The target is a JAB1/MPN/MOV34 metalloenzyme domain-containing protein from a Thermoproteota archaeon: MSLDEVLSIEIPKEQMESLLEESRKSSEEIEALLFGKFEGRRAVVTSVKMLKYSERSSSHFLINPFFLSKSLLEADEIGLELVGIFHSHPAPPRPSVLDLKFMELNPVVWVIADSTKMEVKAYFWLEAP

The starting binder is a nanobody, numbered sequentially along its chain: EVQLLESGGGLVQAGDSLRLSCAASGRSVSDYIMGWFRQAPGKEREFVAAILSTSGSTYYADSVKGRFTISRDNAKNTVYLQMNSLKPEDTAIYYCAAINIYRIEIDGDNFGYGYWGQGTQVTVSS

Predicted structure:
Amino acid sequence: MSLDEVLSIEIPKEQMESLLEESRKSSEEIEALLFGKFEGRRAVVTSVKMLKYSERSSSHFLINPFFLSKSLLEADEIGLELVGIFHSHPAPPRPSVLDLKFMELNPVVWVIADSTKMEVKAYFWLEAP
Amino acid sequence: EVQLLESGGGLVQAGDSLRLSCAASGRSVSDYIMGWFRQAPGKEREFVAAILSTSGSTYYADSVKGRFTISRDNAKNTVYLQMNSLKPEDTAIYYCAAINIYRIEIDGDNFGYGYWGQGTQVTVSS
């Protein structure tokens, strides 16, 4: 997969509604894995896996490495790949300093939502050549 | 292919109420996340309210919570924005929008690809 430049991420209405509903119900930040395929410079989401408390690390912004590895293997078995990570918090939809560190380690599309309203932004971190 | 037509805008005084309508044709409003956005002169377009297609859950910008109510009438294929306790800061062109797939540009707009009406002007005088 070439990740030189990703221009957009597409999330079907039903899955976006599910993400927004879960973000609104939870008083805590939520995280989800976005599975699908890269079609050219578009990340096309077809499956969403929301992370339960036990699937997150001791940090609210870290994904437990065991559950991430298991989820990647399960997705690969059905021909899907990780194209994005969804994260919500009750603040403007911008990466925190901690988010930026994780974006460098996980070069996929990051979808960040303000859990209090329908504000969603997408980011893609590219390492300098 | 849904077409959206806003109506109900006008000039009102601070404290007044106004109801905007968004009539849809071509497709049912129940097939979409429906939303209202606004753009004041010299400012970027901003989110006002949305209603989810399946659950009917509603979302509001902080600046309008408690004053504005979004609703949907599927029989009339119309979405409404009831605006109460209007302030001069609410002056803007109000747009109705429908989203069937959420396309988010990297570092781009807050909202994805969708269908938009032409807008209706709301002016609130002090």
């Amino acid at each position: 997969m070439s990740l030189d430049e990703v221009l957009s991420i597409e999330i079907p209405k039903e899955q976006m509604e599910s993400l927004l509903e879960e973000s609104r119900k939870s008083s805590e930040e939520i995280e989800a894995l976005l599975f699908g395929k890269f079609e050219g410079r578009r990340a096309v989401v077809t499956s969403v896996k929301m992370l339960k408390y036990s699937e997150r690390s001791s940090s609210h912004f870290l994904i437990n490495p065991f559950f991430l590895s298991k989820s990647l293997l399960e997705a690969d078995e059905i021909g899907l790949e990780l194209v994005g990570i969804f994260h919500s918090h009750p603040a403007p939809p911008r990466p925190s300093v901690l988010d930026l560190k994780f974006m460098e380690l996980n070069p996929v599309v990051w979808v960040i939502a303000d859990s209090t309203k329908m504000e969603v932004k997408a980011y893609f971190w590219l390492e300098a050549p | 292919e849904v077409q959206l037509l806003e109506s109900g805008g006008g000039l009102v005084q601070a404290g007044d109420s106004l109801r905007l309508s968004c009539a849809a044709s071509g497709r049912s409003v129940s097939d979409y996340i429906m939303g209202w956005f606004r753009q004041a002169p010299g400012k970027e377009r901003e989110f006002v309210a949305a209603i989810l297609s399946t659950s009917g859950s509603t979302y509001y910008a902080d600046s309008v919570k408690g004053r504005f109510t979004i609703s949907r009438d599927n029989a009339k294929n119309t979405v409404y924005l009831q605006m109460n306790s209007l302030k001069p800061e609410d002056t803007a062109i109000y747009y109705c929008a429908a989203i069937n797939i959420y396309r988010i540009e990297i570092d781009g707009d807050n909202f994805g690809y969708g269908y938009w009406g032409q807008g209706t002007q709301v002016t609130v005088s002090s």

The site combines a target helix bearing K13, E17, L20, E21 and R24, an exposed strand edge from L7 to I11, and a loop and strand from K117 to F124. The binder's CDR1 and CDR2 face the helix and M118, while CDR3 pairs with the strand edge. All structures and binding effects here are computed estimates, still to be tested by experiment. Each trial mutates the binder and is compared with the current lead, the best design so far.

What's the verdict on Y59E with I101V?

Prediction: Strongly unfavourable, with much weaker binding. In CDR2, Y59 hydrogen-bonds to the backbone of target L20 and rests against R24, K117 and M118, whereas I101 in CDR3 only grazes the target. The variant has no reliable pose. Trading an aromatic ring for a charge beside hydrophobic residues is a plausible cause, but the two mutations cannot be separated.

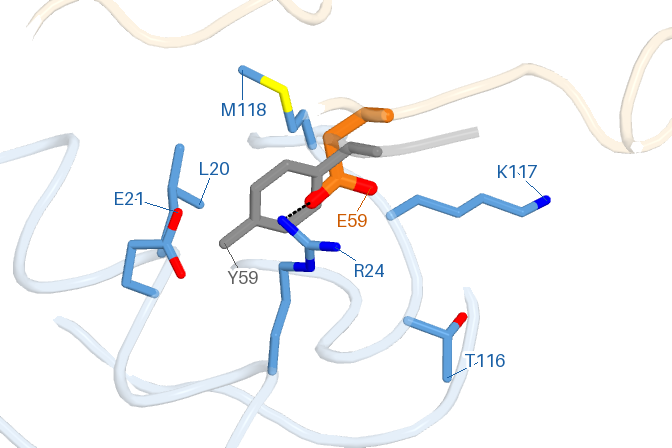
Y59E near target L20, R24 and M118, with the old side chain gray, the new one orange and target residues blue. These views use one predicted model apiece and draw its polar contacts as dashes; a bond that most other predictions lack is treated as absent in the text.

Does I33V make the binder stick better?

Prediction: Yes, it improves binding. This CDR1 side chain lies against target E17 and M118 as isoleucine, and against K13 and E17 as valine. Binder F111 also reaches target E119. A smaller residue may let the binder settle more comfortably against the helix. I33V becomes the current lead.

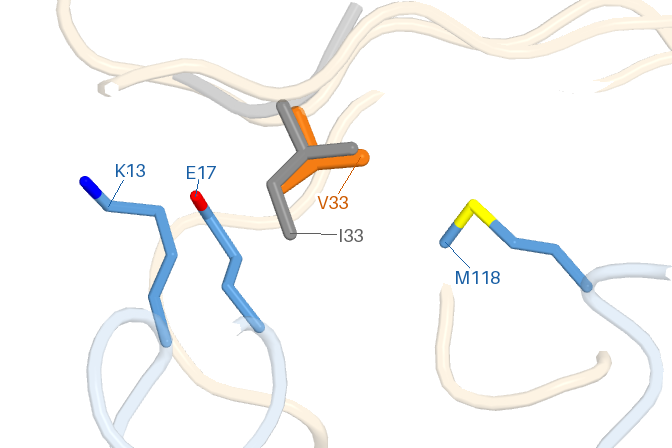
I33V with target K13, E17 and M118.

Is D107G a gain, a loss or neutral?

Prediction: A large loss. Both residues make the same backbone hydrogen bond from CDR3 to target A122, and binder Y59 and N100 even add contacts, so the contacts don't explain it. Glycine's flexibility might make the loop harder to hold in shape.

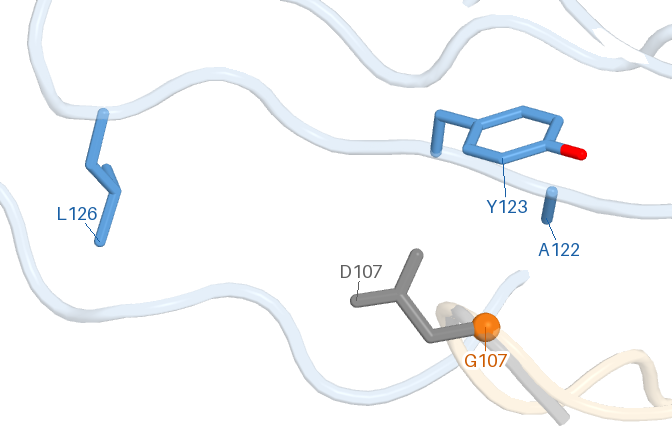
D107G with target A122, Y123 and L126.

Does Y59W with N100D weaken binding?

Prediction: No, it strengthens it. In the current lead, Y59 touches target R24 and M118; tryptophan keeps both and extends to L20, T116 and K117. In CDR3, N100 only brushes target K13, and D100 has no lasting contact. The broader ring seems the likelier contributor, though neither mutation is tested alone. Both join I33V in the current lead.

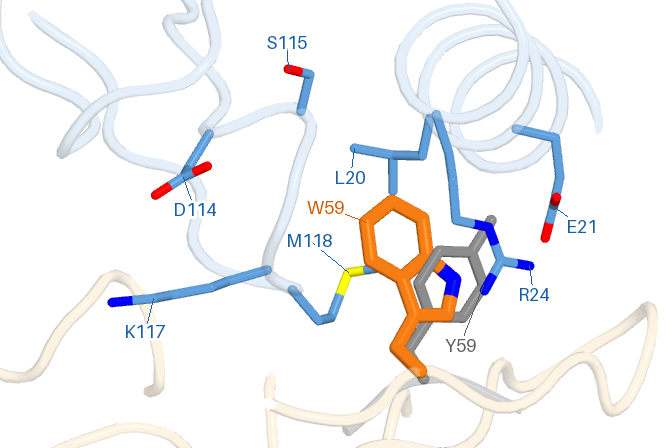
Y59W with target L20, R24, K117 and M118.

What's the verdict on L52R with I104L?

Prediction: Unfavourable, by a wide margin. In CDR2, R52 forms salt bridges with target E17 and E21 but gives up leucine's contact with M118. Binder F47 loses M118 too, and S53 loses its bond to E17. In CDR3, L104 keeps the backbone bond to target I9 and touches more hydrophobic residues. Either mutation could be responsible, and the new salt bridges do not rescue the pair.

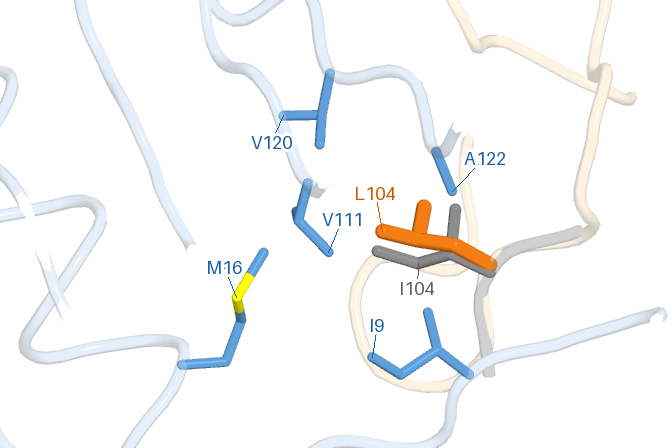
I104L with target I9, V111, V120 and A122.

Would S53Y help the binder hold on?

Prediction: No, binding stays roughly where it was. This CDR2 residue bonds to target E17 through its backbone, which tyrosine preserves. The ring adds contact with target K13, apparently to little benefit, and the current lead stays.

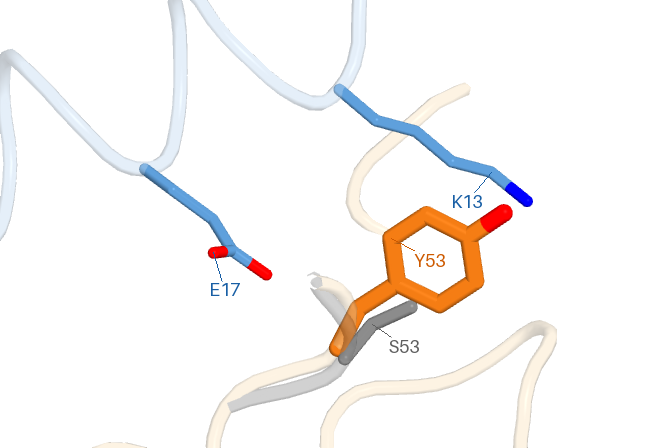
S53Y with target K13 and E17.

How would you label S57W: gain, loss or neutral?

Prediction: Loss. In CDR2, S57 hydrogen-bonds to target E21 and R24, while tryptophan merely leans on them. Binder F47 and A50 also lose touch with target M118, despite new contacts elsewhere. A small hydroxyl seems to suit these charged neighbours better than a bulky ring.

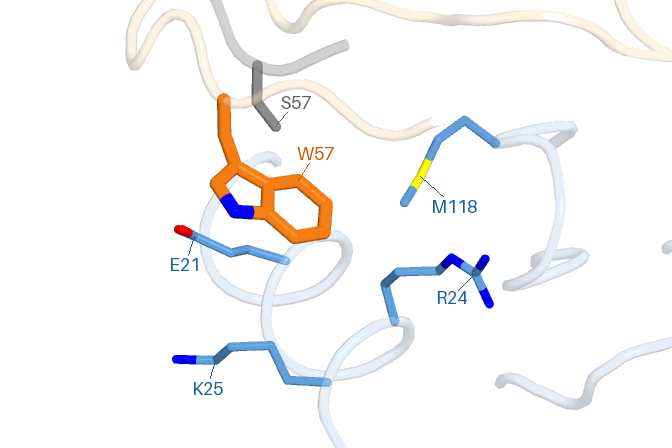
S57W with target E21, R24 and M118.

Does Y102V weaken binding?

Prediction: Yes, severely. Valine keeps this CDR3 position's backbone bond to target I11 and its contact with K13. The losses lie elsewhere: binder F47 and F111 leave target E119, and W59 leaves T116. The ring may help seat the whole binder, although its own contacts don't show how.

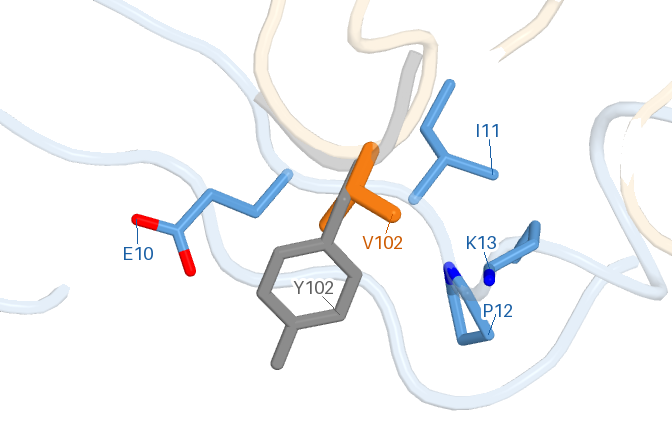
Y102V with target I11, P12 and K13.

What should we make of S57I with I104V?

Prediction: Very unfavourable, with far weaker binding. I57 touches target E21 but cannot make serine's hydrogen bonds to E21 and R24, and binder L52 loses E21. V104 retains the backbone bond to target I9 and touches K121 as well as A122. The missing hydroxyl fits the S57W result, but valine may share the blame.

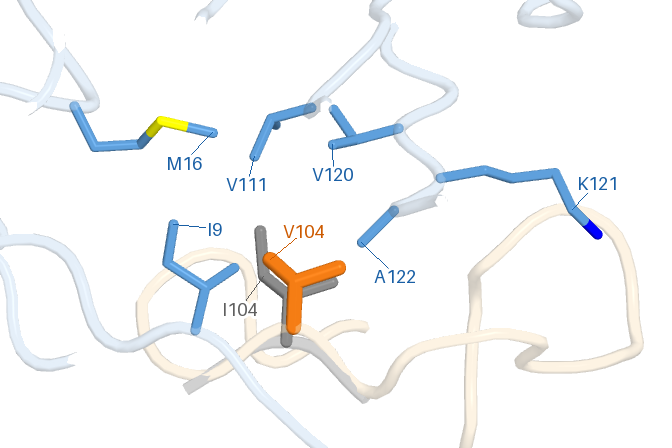
I104V with target I9, K121 and A122.

Does I101K with Y102R tighten binding?

Prediction: No, it makes binding much worse. I101 gives up its contact with target M16, position 102 loses its backbone bond to I11, and both new residues barely reach K13. Two positive charges near that lysine may push this part of CDR3 away from the strand.

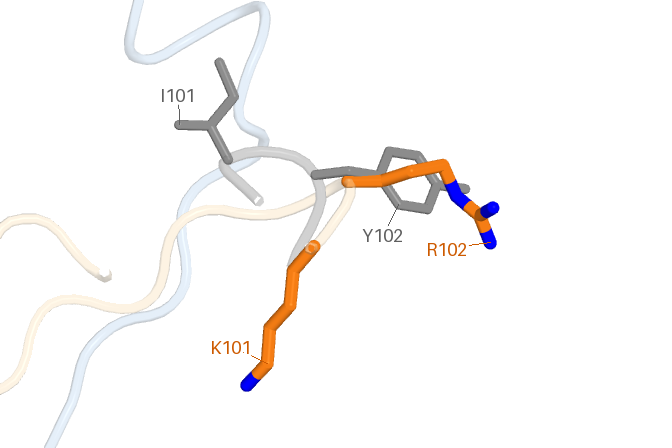
I101K and Y102R, with the previous binder overlaid on the new pose and no target residues drawn.

Gain, loss or neutral for Y102I with I104N?

Prediction: A heavy loss. The original residues pair with the backbones of target I11 and I9 and touch K13 and A122, respectively. The variant yields no trustworthy pose, so its contacts are unknown. Removing the ring and placing a polar amide beside hydrophobic residues could each contribute.

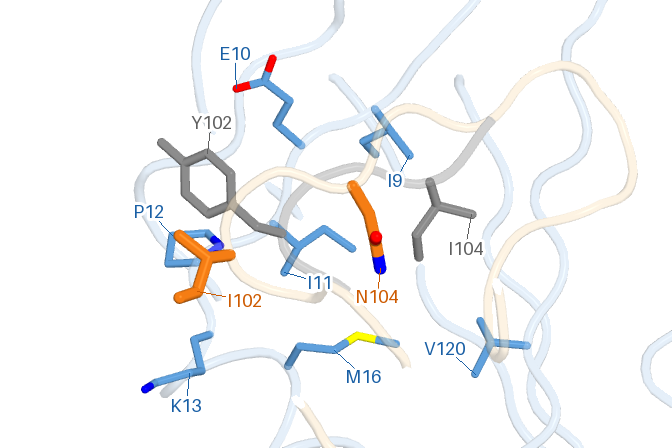
Y102I and I104N with target I9, I11, K13 and M16.

Does L52I weaken binding?

Prediction: Yes, it does. Leucine spans target E17, E21 and M118, but isoleucine misses E21. Binder S53 and T54 lose their backbone bonds to E17, and A50 loses M118. Branching closer to the backbone probably disturbs how CDR2 sits on the helix, even with size and hydrophobicity unchanged.

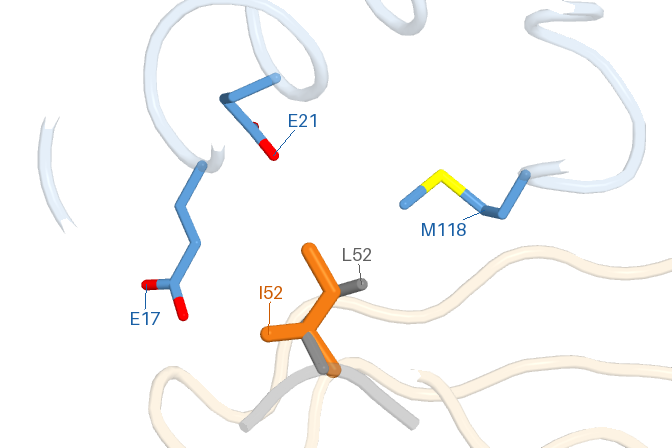
L52I with target E17, E21 and M118.

What's the verdict on V33T with S53N?

Prediction: Favourable, as binding improves. V33 touches target M118 in the current lead, whereas the similarly sized threonine hydrogen-bonds to E17. N53 exchanges serine's backbone bond to E17 for a hydrogen bond and contact with target K13. Binder Y102 also bonds to E17, and T54 reaches target E14. Compact polar groups appear to suit this charged helix face, though the credit cannot be divided. Both mutations enter the current lead.

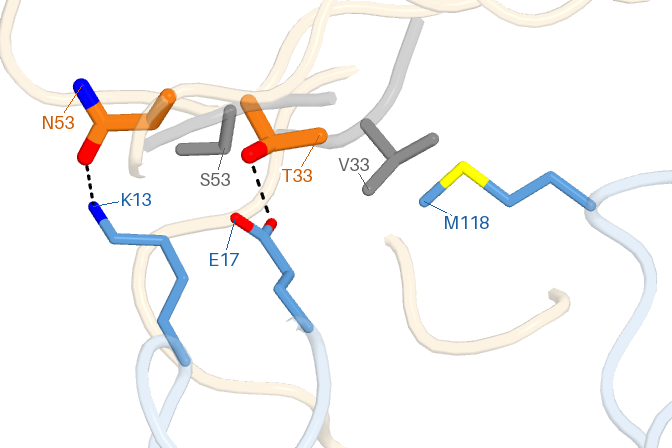
V33T and S53N with target K13, E17 and M118.

Would T54D with I99L make the binder stick better?

Prediction: No, binding is far worse. In CDR2, T54 touches target K13 and E14 and bonds to E17 through both backbone and side chain; I99 in CDR3 hardly meets the target. No dependable pose emerges. Aspartate may be repelled by the two glutamates, although I99L could also disturb its loop.

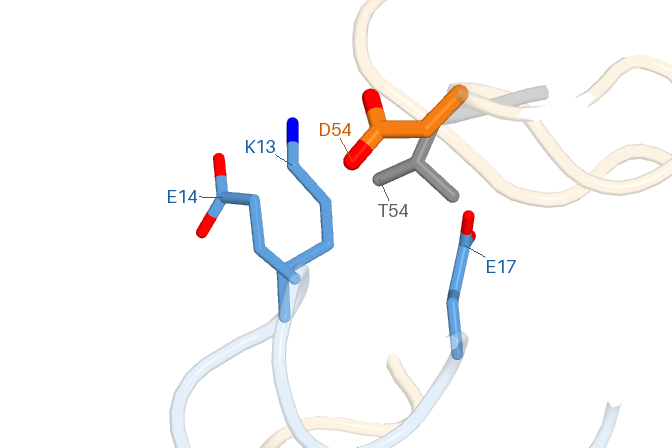
T54D with target K13, E14 and E17.

Which label fits D31R with I104Y: gain, loss or neutral?

Prediction: Neutral. In CDR1, position 31 keeps its backbone bond to target K13 despite the charge reversal. Y104 preserves the pairing with target I9 and adds I11, M16 and V120, while dropping K121. Binder Y102 loses its packing against I11, and F47 loses K117 and a bond to E119. Gains and losses may cancel, and neither mutation is kept.

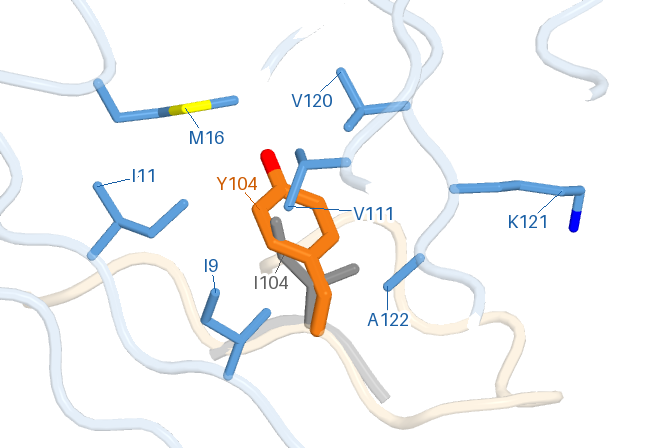
I104Y with target I9, I11, M16 and V120.

Does W59R with D107M weaken binding?

Prediction: Yes, greatly. W59 covers target L20, E21, R24, K117 and M118, and D107 makes its backbone bond to A122. The variant cannot be placed with confidence. Arginine would replace a broad ring with a positive charge beside R24 and K117, but D107G shows that the other position is sensitive too.

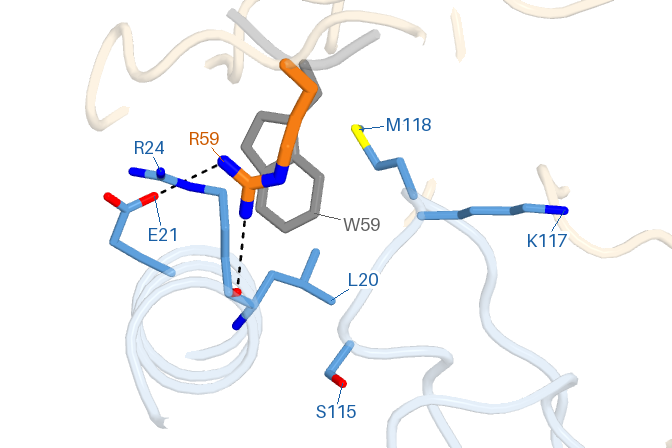
W59R with target L20, R24, K117 and M118.

And the verdict on D109Y?

Prediction: Neutral, with binding essentially unchanged. In CDR3, aspartate only skims target K121. Tyrosine packs against it, but binder G108 loses its backbone bond to the same lysine. This looks like an even trade, and the current lead stands.

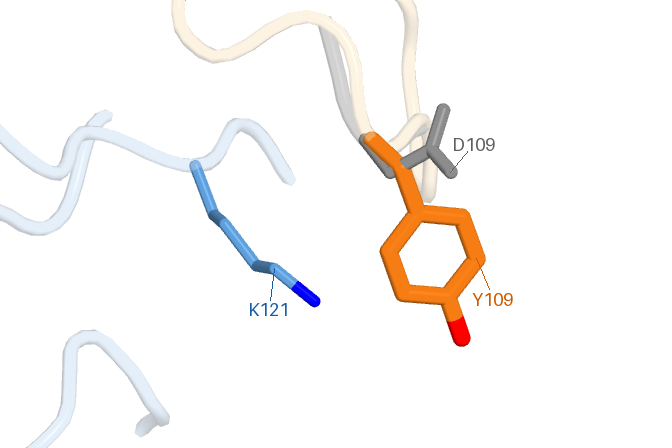
D109Y with target K121.

Does I106N give the binder a better grip?

Prediction: No, it makes binding worse. In CDR3, I106 nestles among target L7, V109, A122, Y123 and F124. Asparagine keeps the backbone bond to L7 but packs only against F124, and binder F47 loses target K117 and E119. A polar amide seems a poor filling for this hydrophobic pocket.

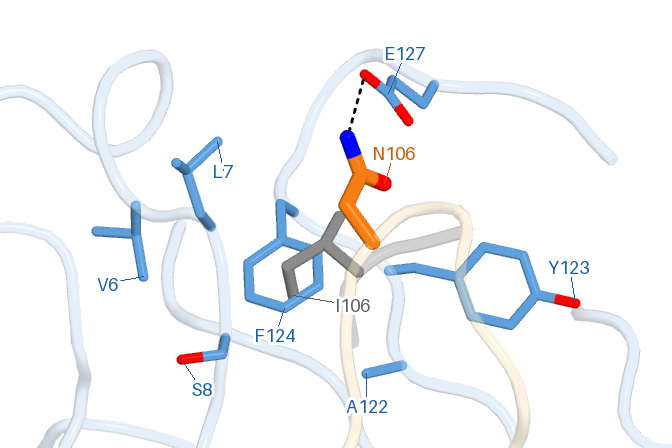
I106N with target L7, A122, Y123 and F124.

The best design overall comes from the V33T and S53N trial and carries I33T, S53N, Y59W and N100D relative to the start. It is predicted to bind far better than the starting nanobody, with a confidently modelled interface: EVQLLESGGGLVQAGDSLRLSCAASGRSVSDYTMGWFRQAPGKEREFVAAILNTSGSTWYADSVKGRFTISRDNAKNTVYLQMNSLKPEDTAIYYCAAIDIYRIEIDGDNFGYGYWGQGTQVTVSS

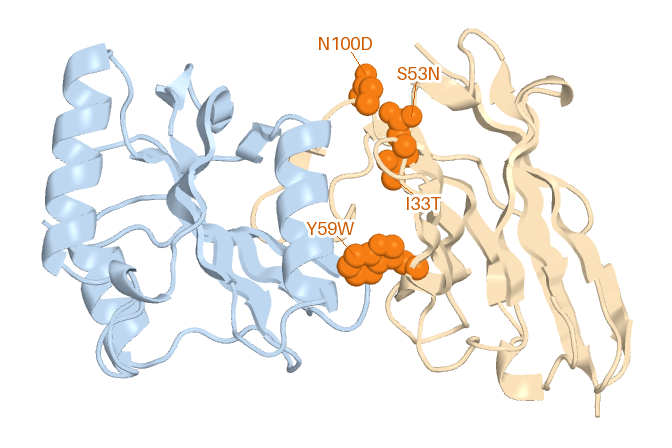
The final complex, with the target pale blue, the binder pale orange and side chains that differ from the start as orange spheres.

What, then, does this target want? Along its strand edge, the predictions favour a CDR3 whose positions 102, 104 and 106 pair with the backbones of target I11, I9 and L7, with binder R103 forming a salt bridge to target E10. They favour tyrosine at 102, hydrophobic isoleucine at 106 and aspartate at 107. Isoleucine is the safe choice at 104, where tyrosine appears tolerated and every replacement comes with a second mutation.

On the charged helix, the predictions favour compact hydrogen-bonding side chains: binder T33 and T54 for target E17, N53 for K13, and S57 for E21. Around target M118 they favour hydrophobic cover from binder F47, L52 and W59, whose broad ring also reaches target L20 and R24.

The single mutations argue against isoleucine at binder position 52, tryptophan at 57, valine at 102, asparagine at 106 and glycine at 107. Paired mutations warn, less conclusively, against charges at 52, 54, 59, 101 and 102. Extra aromatic contact at 53 or 109 brings no predicted gain, so judge each new contact together with what it displaces.